User: The target is a helix-turn-helix transcriptional regulator from Actinomycetes: MLRAMHAAPGRPWTLASLADTAGVSRSTLADRFVKVVGKPPLTYLKDWRMTLAADLLAESTSTVAAVAHQVGYADAFGFSTAFKRFHGVNPTECRTSCRT

The starting binder is a nanobody: QVQLQESGGGLVQPGGSLRLSCAASGFALRYRLMYWVRQAPEKGLEWVSTIWPDGNTKYYKDSVKGRFTVSRDNAKNTLYLQMNSLKPEDAAQYYCAKPDVSRGYGYPFDPTGLYRGQGTQVTVSS

In silico complex, binder last:
């Protein structure tokens, strides 16, 4: 289940599709995930997407819009808002400061 | 250029403590997922710990949980591993590491595909 989420972070995962992939009920997935990872599954995915996005901005020439799409956001505005909430800077600022 | 330089290794007796440091340059540690991994002679690379950008989400290999503490100081661009109650099986070359987008970025609990420094040696002997 973690491997599937990390292999396709841009996929529109739901609790149901994650549970189906793991071969367990949704309640079993949620319980195990919090015990092992310390976060609910979709919270973990959101945080992982933000971590991956920063690395993509720093280590590639992809546009902010391309990075947003790659990590599962429909538009750059929603992505930039979530990114700033998680990292404290907008994606453009991160690209500059991530490299130093 | 991106560089990771580990330090703080040495020889300790069982039950002793060491604090490893990893100085990062060429990138900002603040936004990055970071790892400690280790390799004993003639053994494979072993995951030890992972710390997320928020500095509070931390994961440990079961055998070191409660004894090792990973931390970071973003202002100094430095990663730390506090190792207490060291055991002979902890003896290894220790590396800090980061994900590498060109290598597929990977999985937070798997040491493969990571960019790592030169390492620092930890020796535990009676």
């Amino acid at each position: 289940m973690l491997r599937a989420m990390h292999a396709a972070p841009g996929r529109p995962w739901t609790l149901a599709s994650l549970a189906d992939t793991a071969g367990v009920s949704r309640s079993t997935l949620a319980d195990r995930f919090v015990k092992v990872v310390g976060k609910p599954p979709l919270t973990y995915l959101k945080d992982w997407r933000m971590t991956l996005a920063a690395d993509l901005l720093a280590e590639s020439t992809s546009t902010v819009a391309a990075v947003a799409h790659q990590v599962g956001y429909a538009d750059a505005f929603g992505f930039s808002t979530a990114f700033k909430r998680f990292h404290g800077v907008n994606p453009t600022e991160c690209r500059t400061s991530c490299r130093t | 250029q991106v560089q990771l330089q580990e330090s703080g290794g040495g020889l300790v007796q069982p039950g002793g403590s060491l604090r490893l440091s990893c100085a990062a340059s060429g990138f900002a540690l603040r936004y990055r997922l970071m790892y400690w991994v280790r390799q004993a002679p003639e053994k494979g690379l072993e995951w030890v710990s992972t710390i997320w950008p928020d500095g509070n989400t931390k994961y440990y290999k079961d055998s070191v949980k409660g004894r090792f503490t990973v931390s970071r100081d973003n202002a100094k661009n430095t990663l730390y591993l506090q190792m207490n109650s060291l055991k002979p099986e902890d003896a290894a070359q220790y590396y800090c590491a980061k994900p590498d987008v060109s290598r597929g970025y990977g999985y937070p609990f798997d040491p493969t595909g990571l960019y790592r420094g030169q390492g620092t040696q930890v020796t535990v002997s009676s």

Where does it sit?

Advisor: Its three binding loops, CDR1 to CDR3, gather around the target helix carrying Trp48, Thr51, Leu52, Asp55 and Glu59. CDR1 also reaches the target's C-terminal tail, and CDR3 its N-terminal helix. Numbering is sequential along each chain, not by an antibody scheme. All structures and effects on binding are computed from a model's assessment of the interface, not measured.

User: Binder Tyr31 rests against target His87, Val89, Cys94, Ser97 and Cys98, while Gly106 grazes target His6 and Trp48. Would tyrosine 31 to leucine with glycine 106 to asparagine hurt the modelled grip?

Advisor: Yes, predicted binding weakens, so the starting design remains the current lead. No reliable pose emerges. Leucine may cover the ring's broad patch poorly, but either replacement could be responsible.

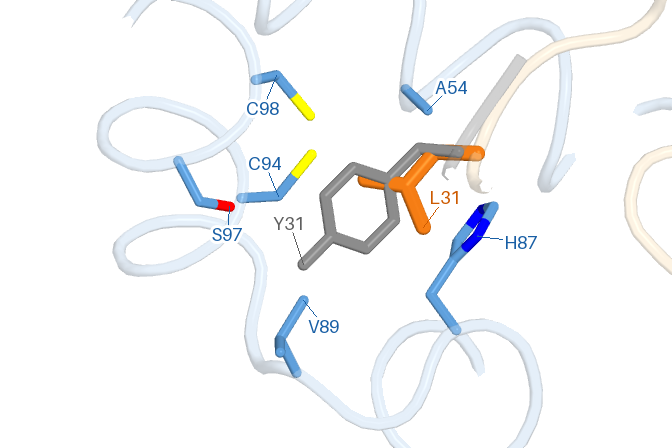
Tyrosine 31 to leucine, old side chain gray and new orange, with target residues including His87, Val89 and Cys98 in blue. Throughout, dashed lines are the polar contacts of just the one model drawn; the description keeps to bonds found in a majority of the models.

User: Next come threonine 57 to serine, tyrosine 59 to asparagine, valine 101 to alanine and aspartate 110 to alanine. On the target, the originals respectively touch Lys39, hydrogen-bond to Val37's backbone, contact Asp55, Leu56 and Glu59, and brush Arg3. Is predicted affinity lost or gained?

Advisor: Neither, so the current lead stays. Ser57 hydrogen-bonds to target Lys39, and Asn59 to the target backbone at Val36 and Val37. These bonds may offset the alanines' lack of steady contacts.

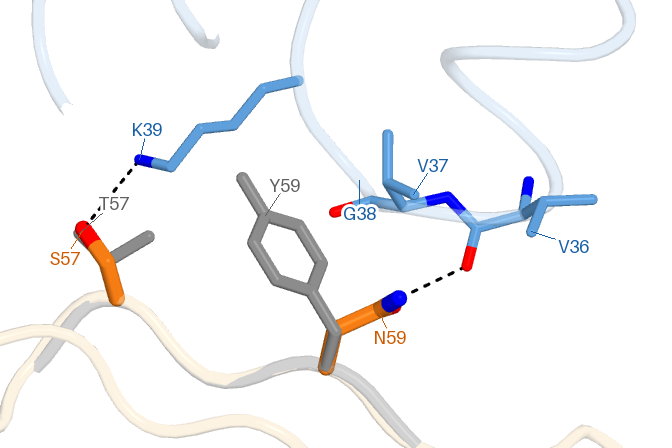
Tyrosine 59 to asparagine and threonine 57 to serine near target Val36, Val37 and Lys39, with the old binder overlaid on the new pose.

User: Binder Gly26 skims target Arg99, and Pro53 lies against target Thr51 and Phe86. Would glycine 26 to glutamate with proline 53 to glutamine make a stronger or weaker candidate?

Advisor: Stronger, the prediction suggests, and it becomes the current lead. Gln53 keeps the contact with target Phe86 and hydrogen-bonds to Thr51, plausibly because an amide suits that hydroxyl. Glu26 only brushes target Arg99 and Thr100, though charge attraction may contribute.

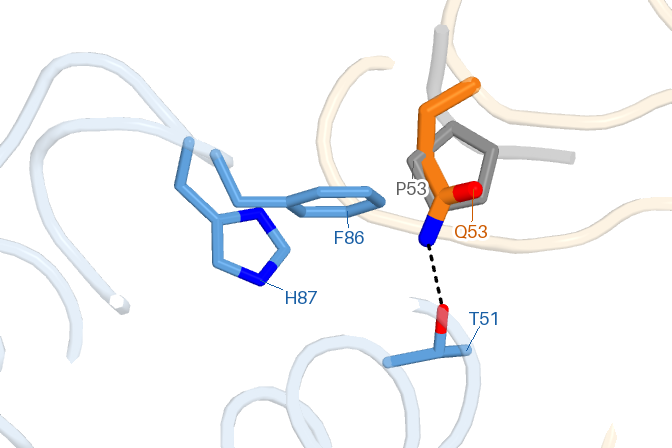
Proline 53 to glutamine beside target Thr51, Phe86 and His87.

User: Binder Trp52 contacts target Lys39, Tyr44, Asp47 and Trp48. Binder Tyr105 lies on target Trp48 and Leu52, hydrogen-bonding to Asp55 and Thr51's backbone. Does tryptophan 52 to glutamine with tyrosine 105 to isoleucine improve complementarity?

Advisor: No, predicted binding worsens greatly, and the binder's position becomes uncertain. Losing both rings probably strips away much of the central packing.

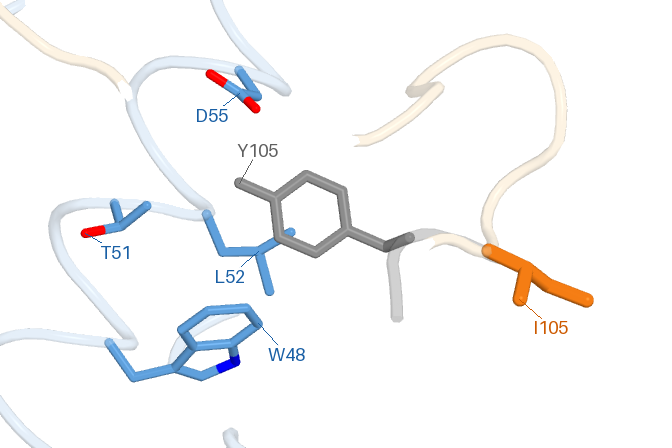
Tyrosine 105 to isoleucine, overlaid on the earlier pose, near target Trp48, Leu52 and Asp55.

User: Binder Tyr107 touches target Leu2 and His6, and Phe109 touches target Leu2 and Val37. Would tyrosine 107 to lysine with phenylalanine 109 to isoleucine loosen the modelled hold?

Advisor: Yes, binding is expected to weaken. Lys107 only grazes target His6, and Ile109 has no stable partner, suggesting lost nonpolar cover at this edge.

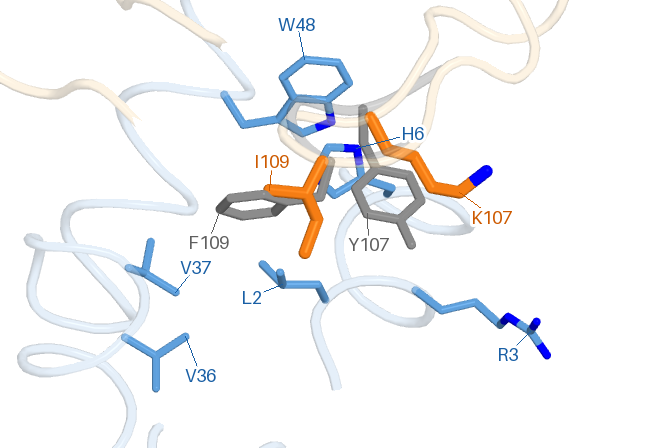
Tyrosine 107 to lysine and phenylalanine 109 to isoleucine near target Leu2, His6 and Val37.

User: Consider leucine 33 to tyrosine, tryptophan 52 to tyrosine, threonine 57 to glutamate and lysine 98 to phenylalanine. The first two positions touch target Trp48, Thr57 skims target Val37 and Lys39, and Lys98 forms a salt bridge with target Glu59. Does predicted affinity fall or rise?

Advisor: Computed affinity falls sharply, with no dependable pose. Reshaping two neighbors of target Trp48 may spoil the fit, although no single cause is isolated.

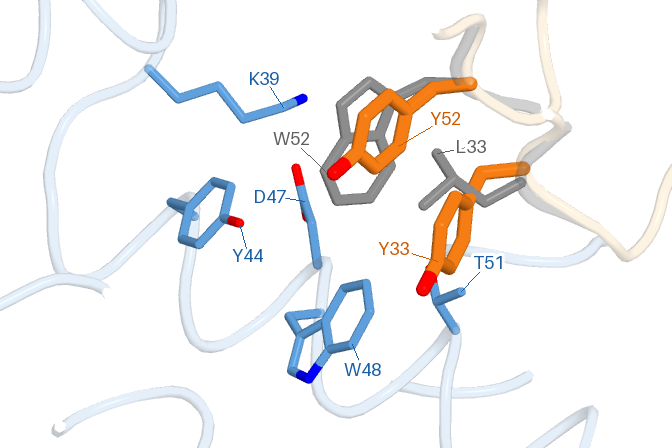
Tryptophan 52 to tyrosine and leucine 33 to tyrosine, overlaid on the earlier pose, near target Tyr44, Trp48 and Thr51.

User: Binder Phe27 and Tyr59 bond to the target backbone at Arg99 and Val37 respectively, Gly106 brushes target His6, and Pro108 meets target Tyr44 and Trp48. Is a candidate with phenylalanine 27 to glutamate, tyrosine 59 to methionine, glycine 106 to tryptophan and proline 108 to valine stronger or weaker?

Advisor: Much weaker in the prediction, which cannot place it confidently. Glycine and proline have distinctive backbone preferences, so replacing both might distort CDR3.

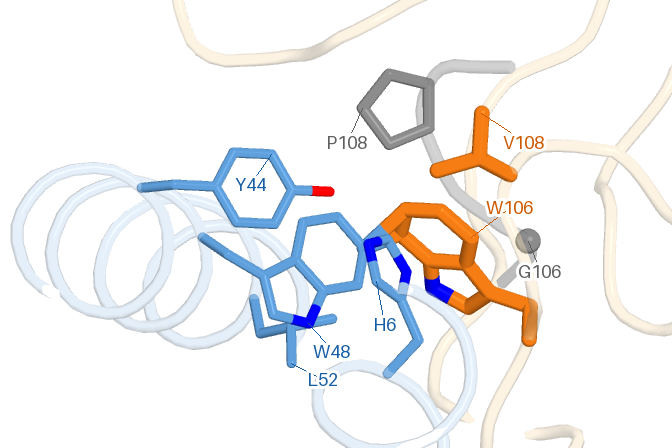
Glycine 106 to tryptophan and proline 108 to valine near target His6, Tyr44 and Trp48.

User: Binder Tyr31 covers target His87, Val89, Ser97 and Cys98, and Lys98 pairs with target Glu59. Does tyrosine 31 to phenylalanine with lysine 98 to aspartate improve the fit?

Advisor: No, modelled binding is far worse, leaving no trustworthy pose. The aspartate may repel target Glu59, and the missing tyrosine hydroxyl could also matter.

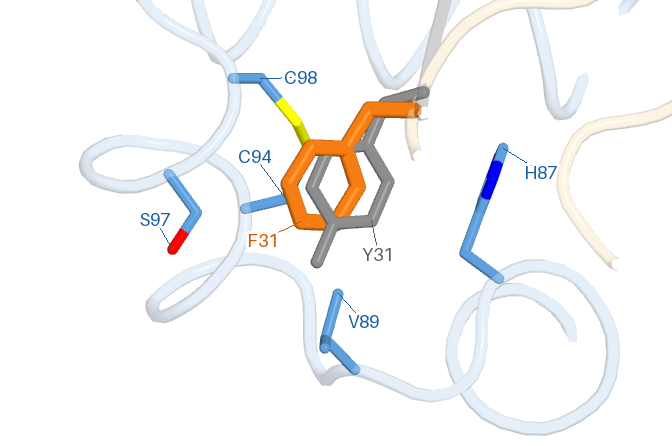
Tyrosine 31 to phenylalanine beside target His87, Val89, Ser97 and Cys98.

User: Take phenylalanine 27 to tyrosine, threonine 57 to aspartate, tyrosine 105 to arginine and glycine 106 to leucine. On the target, the originals respectively bond to Arg99, skim Lys39, cover Trp48, Leu52 and Asp55, and graze His6. Would the modelled grip suffer?

Advisor: Yes, predicted binding weakens. Tyr27 keeps its backbone bond, Asp57 forms a salt bridge with target Lys39, and Leu106 engages target His6 and Trp48. Arg105, however, merely brushes target Ala7, and the ring's lost contacts probably outweigh those gains.

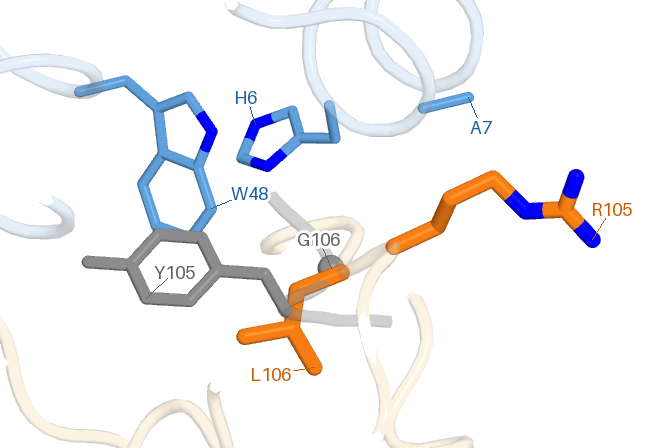
Tyrosine 105 to arginine and glycine 106 to leucine near target His6, Ala7 and Trp48, with the old binder overlaid on the new pose.

User: Binder Trp52 and Tyr105 both touch target Trp48, Asp100 sits near the like charge of target Glu59, and Val101 contacts target Asp55 and Leu56. Do tryptophan 52 to histidine, aspartate 100 to glutamate, valine 101 to asparagine and tyrosine 105 to isoleucine cost or add predicted affinity?

Advisor: A large loss is predicted, and the contacts are uncertain. Again, two large aromatic side chains shrink together, likely undermining the packing.

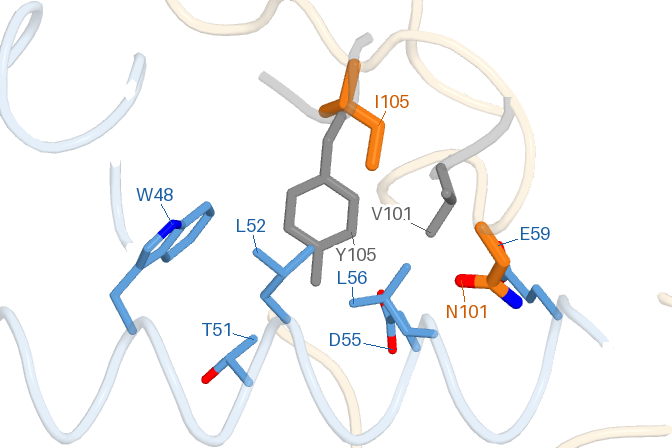
Tyrosine 105 to isoleucine and valine 101 to asparagine, overlaid on the earlier pose, near target Trp48, Asp55 and Leu56.

User: Now take tryptophan 52 to tyrosine, glutamine 53 to phenylalanine, tyrosine 59 to phenylalanine and proline 108 to phenylalanine. Trp52 and Pro108 meet target Tyr44 and Trp48, while Gln53 and Tyr59 hydrogen-bond to target Thr51 and Val37 respectively. Stronger or weaker?

Advisor: Far weaker, by prediction, without a credible pose. Phenylalanine side chains cannot make those hydrogen bonds, and the changes at 52 and 108 may disturb packing too.

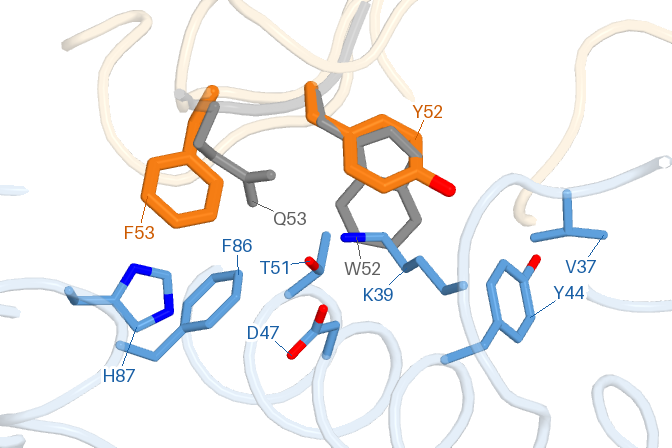
Tryptophan 52 to tyrosine and glutamine 53 to phenylalanine, overlaid on the earlier pose, near target Tyr44, Thr51 and Phe86.

User: Binder Arg30 hardly reaches target His87, whereas Pro108 nestles against target Tyr44 and Trp48. Does arginine 30 to tyrosine with proline 108 to aspartate improve complementarity?

Advisor: No, computed binding worsens greatly, with no settled placement. Proline may both shape the loop and suit those aromatic rings better than a carboxylate does, though position 30 could share the blame.

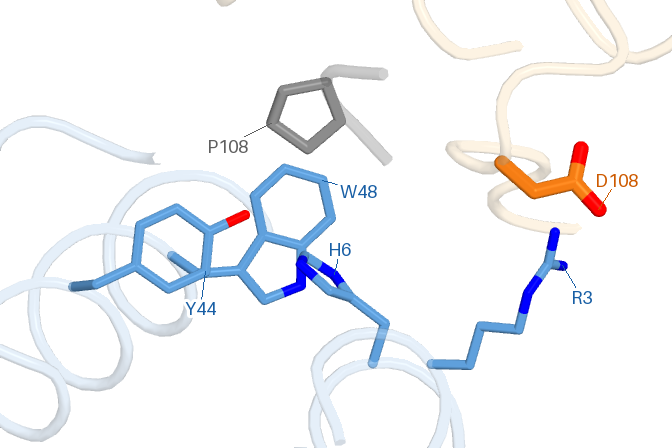
Proline 108 to aspartate, overlaid on the earlier pose, near target His6, Tyr44 and Trp48.

User: Binder Arg32 forms salt bridges with target Asp55 and Glu59. Tyr59 meets target Val37, Pro108 meets target Trp48, and binder Asp110 lacks a steady partner. Would arginine 32 to asparagine, tyrosine 59 to valine, proline 108 to methionine and aspartate 110 to tryptophan hurt?

Advisor: Yes, predicted binding weakens severely, and no pose is reliable. Losing the arginine's charge pairing or the proline's rigidity could explain it.

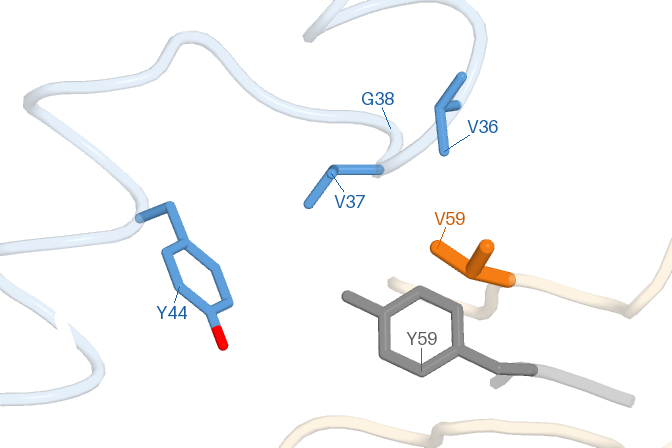
Tyrosine 59 to valine near target Val36, Val37 and Tyr44.

User: Binder Glu26 brushes target Arg99 and Thr100, and binder Thr112 has no lasting contact. With glutamate 26 to glycine and threonine 112 to tyrosine, does predicted affinity drop or climb?

Advisor: It is expected to drop. Neither position changes its contacts, so these offer no direct explanation. Elsewhere, binder Tyr105 loses its hydrogen bonds to target Thr51 and Asp55, possibly reflecting a shift in CDR3.

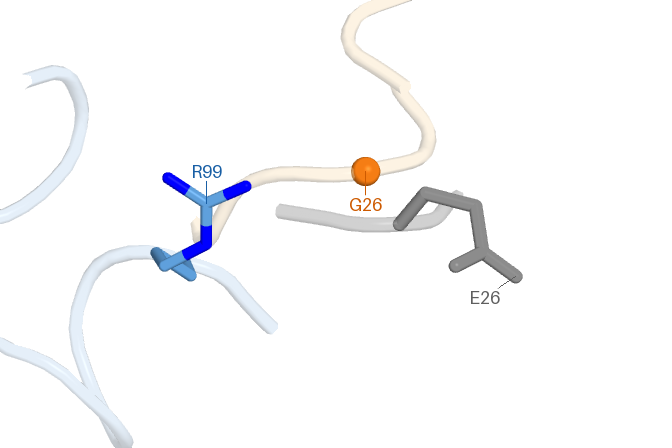
Glutamate 26 to glycine beside target Arg99.

User: Binder Glu26 and Phe27 adjoin target Arg99, Val101 touches target Asp55 and Leu56, and Tyr107 touches target Leu2 and His6. Do glutamate 26 to arginine, phenylalanine 27 to methionine, valine 101 to leucine and tyrosine 107 to glutamine give a stronger or weaker candidate?

Advisor: Neither; predicted binding is about equivalent, and the current lead stays. Arg26 still grazes target Arg99, Met27 keeps the backbone bond, Leu101 retains similar packing, and Gln107 meets target Arg3. These positions seem fairly tolerant.

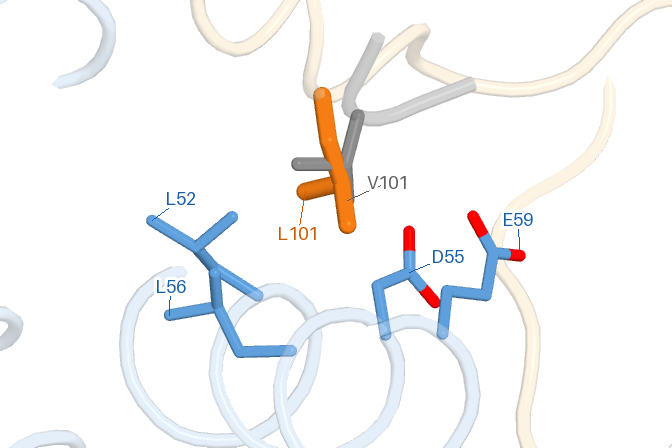
Valine 101 to leucine near target Asp55, Leu56 and Glu59.

User: Binder Thr57 skims target Lys39, and Tyr105 covers target Trp48, Leu52 and Asp55. Does threonine 57 to tyrosine with tyrosine 105 to valine improve the fit?

Advisor: No, modelled binding worsens. Tyr57 rests against target Lys39, but Val105 makes no steady contact, probably being too short to span the ring's patch.

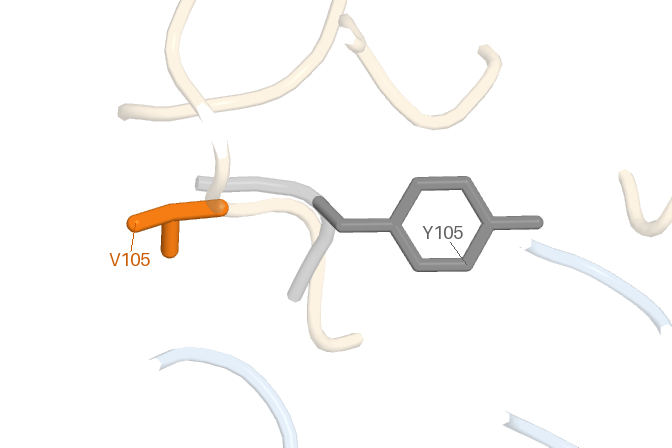
Tyrosine 105 to valine, with the old binder overlaid on the new pose and no target residue close enough to draw.

User: Binder Lys98 pairs with target Glu59, while binder Asp100 puts a negative charge nearby. Would lysine 98 to asparagine with aspartate 100 to lysine hurt the modelled grip?

Advisor: No, binding is predicted to hold roughly steady, so the current lead stays. Asn98 loses the salt bridge, and Lys100 just reaches target Asp55. Removing an attraction and a repulsion together may even out.

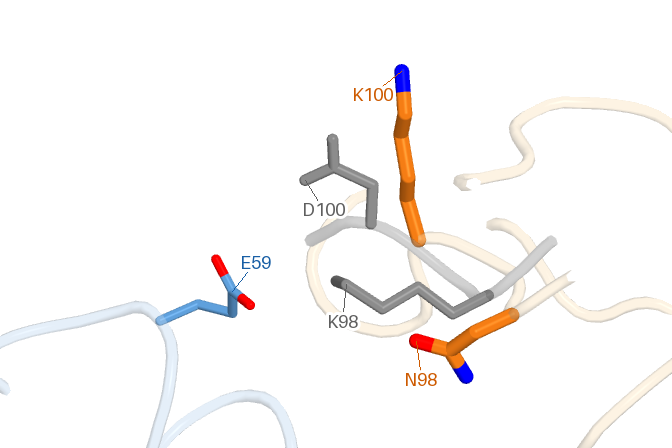
Aspartate 100 to lysine and lysine 98 to asparagine near target Glu59.

User: Consider leucine 29 to methionine, proline 99 to isoleucine, tyrosine 105 to tryptophan and threonine 112 to serine. Binder Leu29 and Thr112 lack steady contacts, Pro99 grazes target Asp55 and Glu59, and Tyr105 covers target Trp48, Leu52 and Asp55. Is predicted affinity lost or gained?

Advisor: A gain is predicted, making this the current lead. Ile99 presses against target Trp48 and Asp55, and Trp105 against target Pro9, Leu52, Leu56 and Gln70. Binder Met29 and Ser112 remain unengaged. Broader hydrophobic packing is the likely reason, though no replacement earns the credit alone.

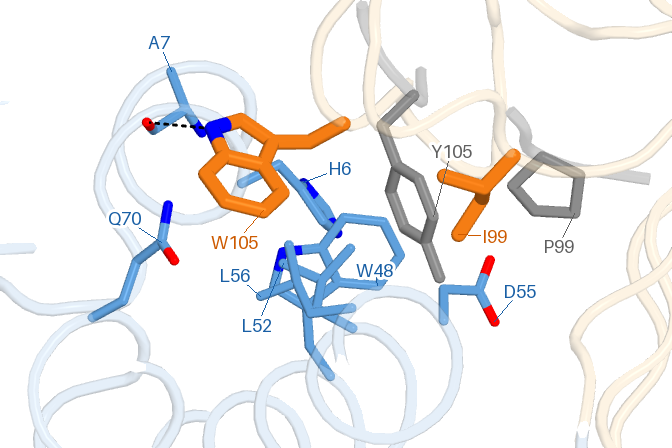
Tyrosine 105 to tryptophan and proline 99 to isoleucine near target Trp48, Leu52, Asp55 and Leu56.

User: Binder Tyr59 touches target Val37 and bonds to its backbone, while Tyr107 contacts target Leu2, Arg3 and His6. Would tyrosine 59 to isoleucine with tyrosine 107 to asparagine be stronger or weaker?

Advisor: Stronger, the prediction suggests, so it becomes the current lead. Ile59 lightly touches target Val36 and Val37, and Asn107 rests on target His6. These reduced contacts do not explain the gain. Smaller side chains may let neighbors settle, since binder Thr57 now packs against target Lys39, and Phe109 against target Val36.

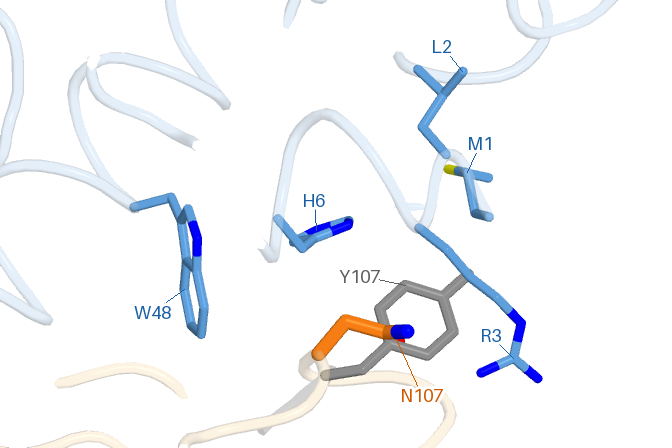
Tyrosine 107 to asparagine near target Leu2, Arg3 and His6.

User: Which design comes out best overall?

Advisor: That last candidate, predicted to bind far better than the start: QVQLQESGGGLVQPGGSLRLSCAASEFAMRYRLMYWVRQAPEKGLEWVSTIWQDGNTKIYKDSVKGRFTVSRDNAKNTLYLQMNSLKPEDAAQYYCAKIDVSRGWGNPFDPSGLYRGQGTQVTVSS

It carries forward Glu26, Met29, Gln53, Ile59, Ile99, Trp105, Asn107 and Ser112.

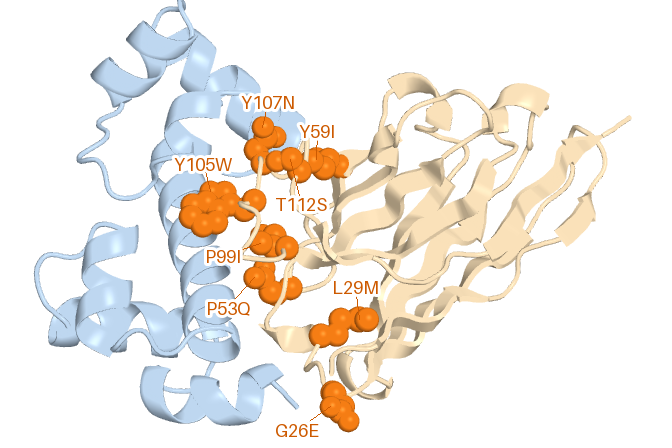
The final complex, target pale blue and binder pale orange, with side chains that differ from the start as orange spheres.

User: What does this target want from a binder?

Advisor: The predictions favor hydrophobic cover over target Tyr44, Trp48, Leu52 and Leu56, supplied by binder Trp52, Ile99, Val101, Pro108 and a large aromatic at 105. Around that center, they favor matched polar groups: binder Arg32 against target Asp55 and Glu59, and binder Gln53 against target Thr51. Binder Tyr31 and the backbone at 27 and 28 hold the target's C-terminal region, while binder Phe109 covers target Val36 and Val37. Binder positions 57, 59, 101 and 107 appear more adaptable.

The predictions argue against an aliphatic or charged residue at binder 105, an acid at binder 98, and replacing binder Tyr31, Trp52 or Pro108. Every candidate doing so fares worse, although each carries several replacements, so these preferences remain inferences.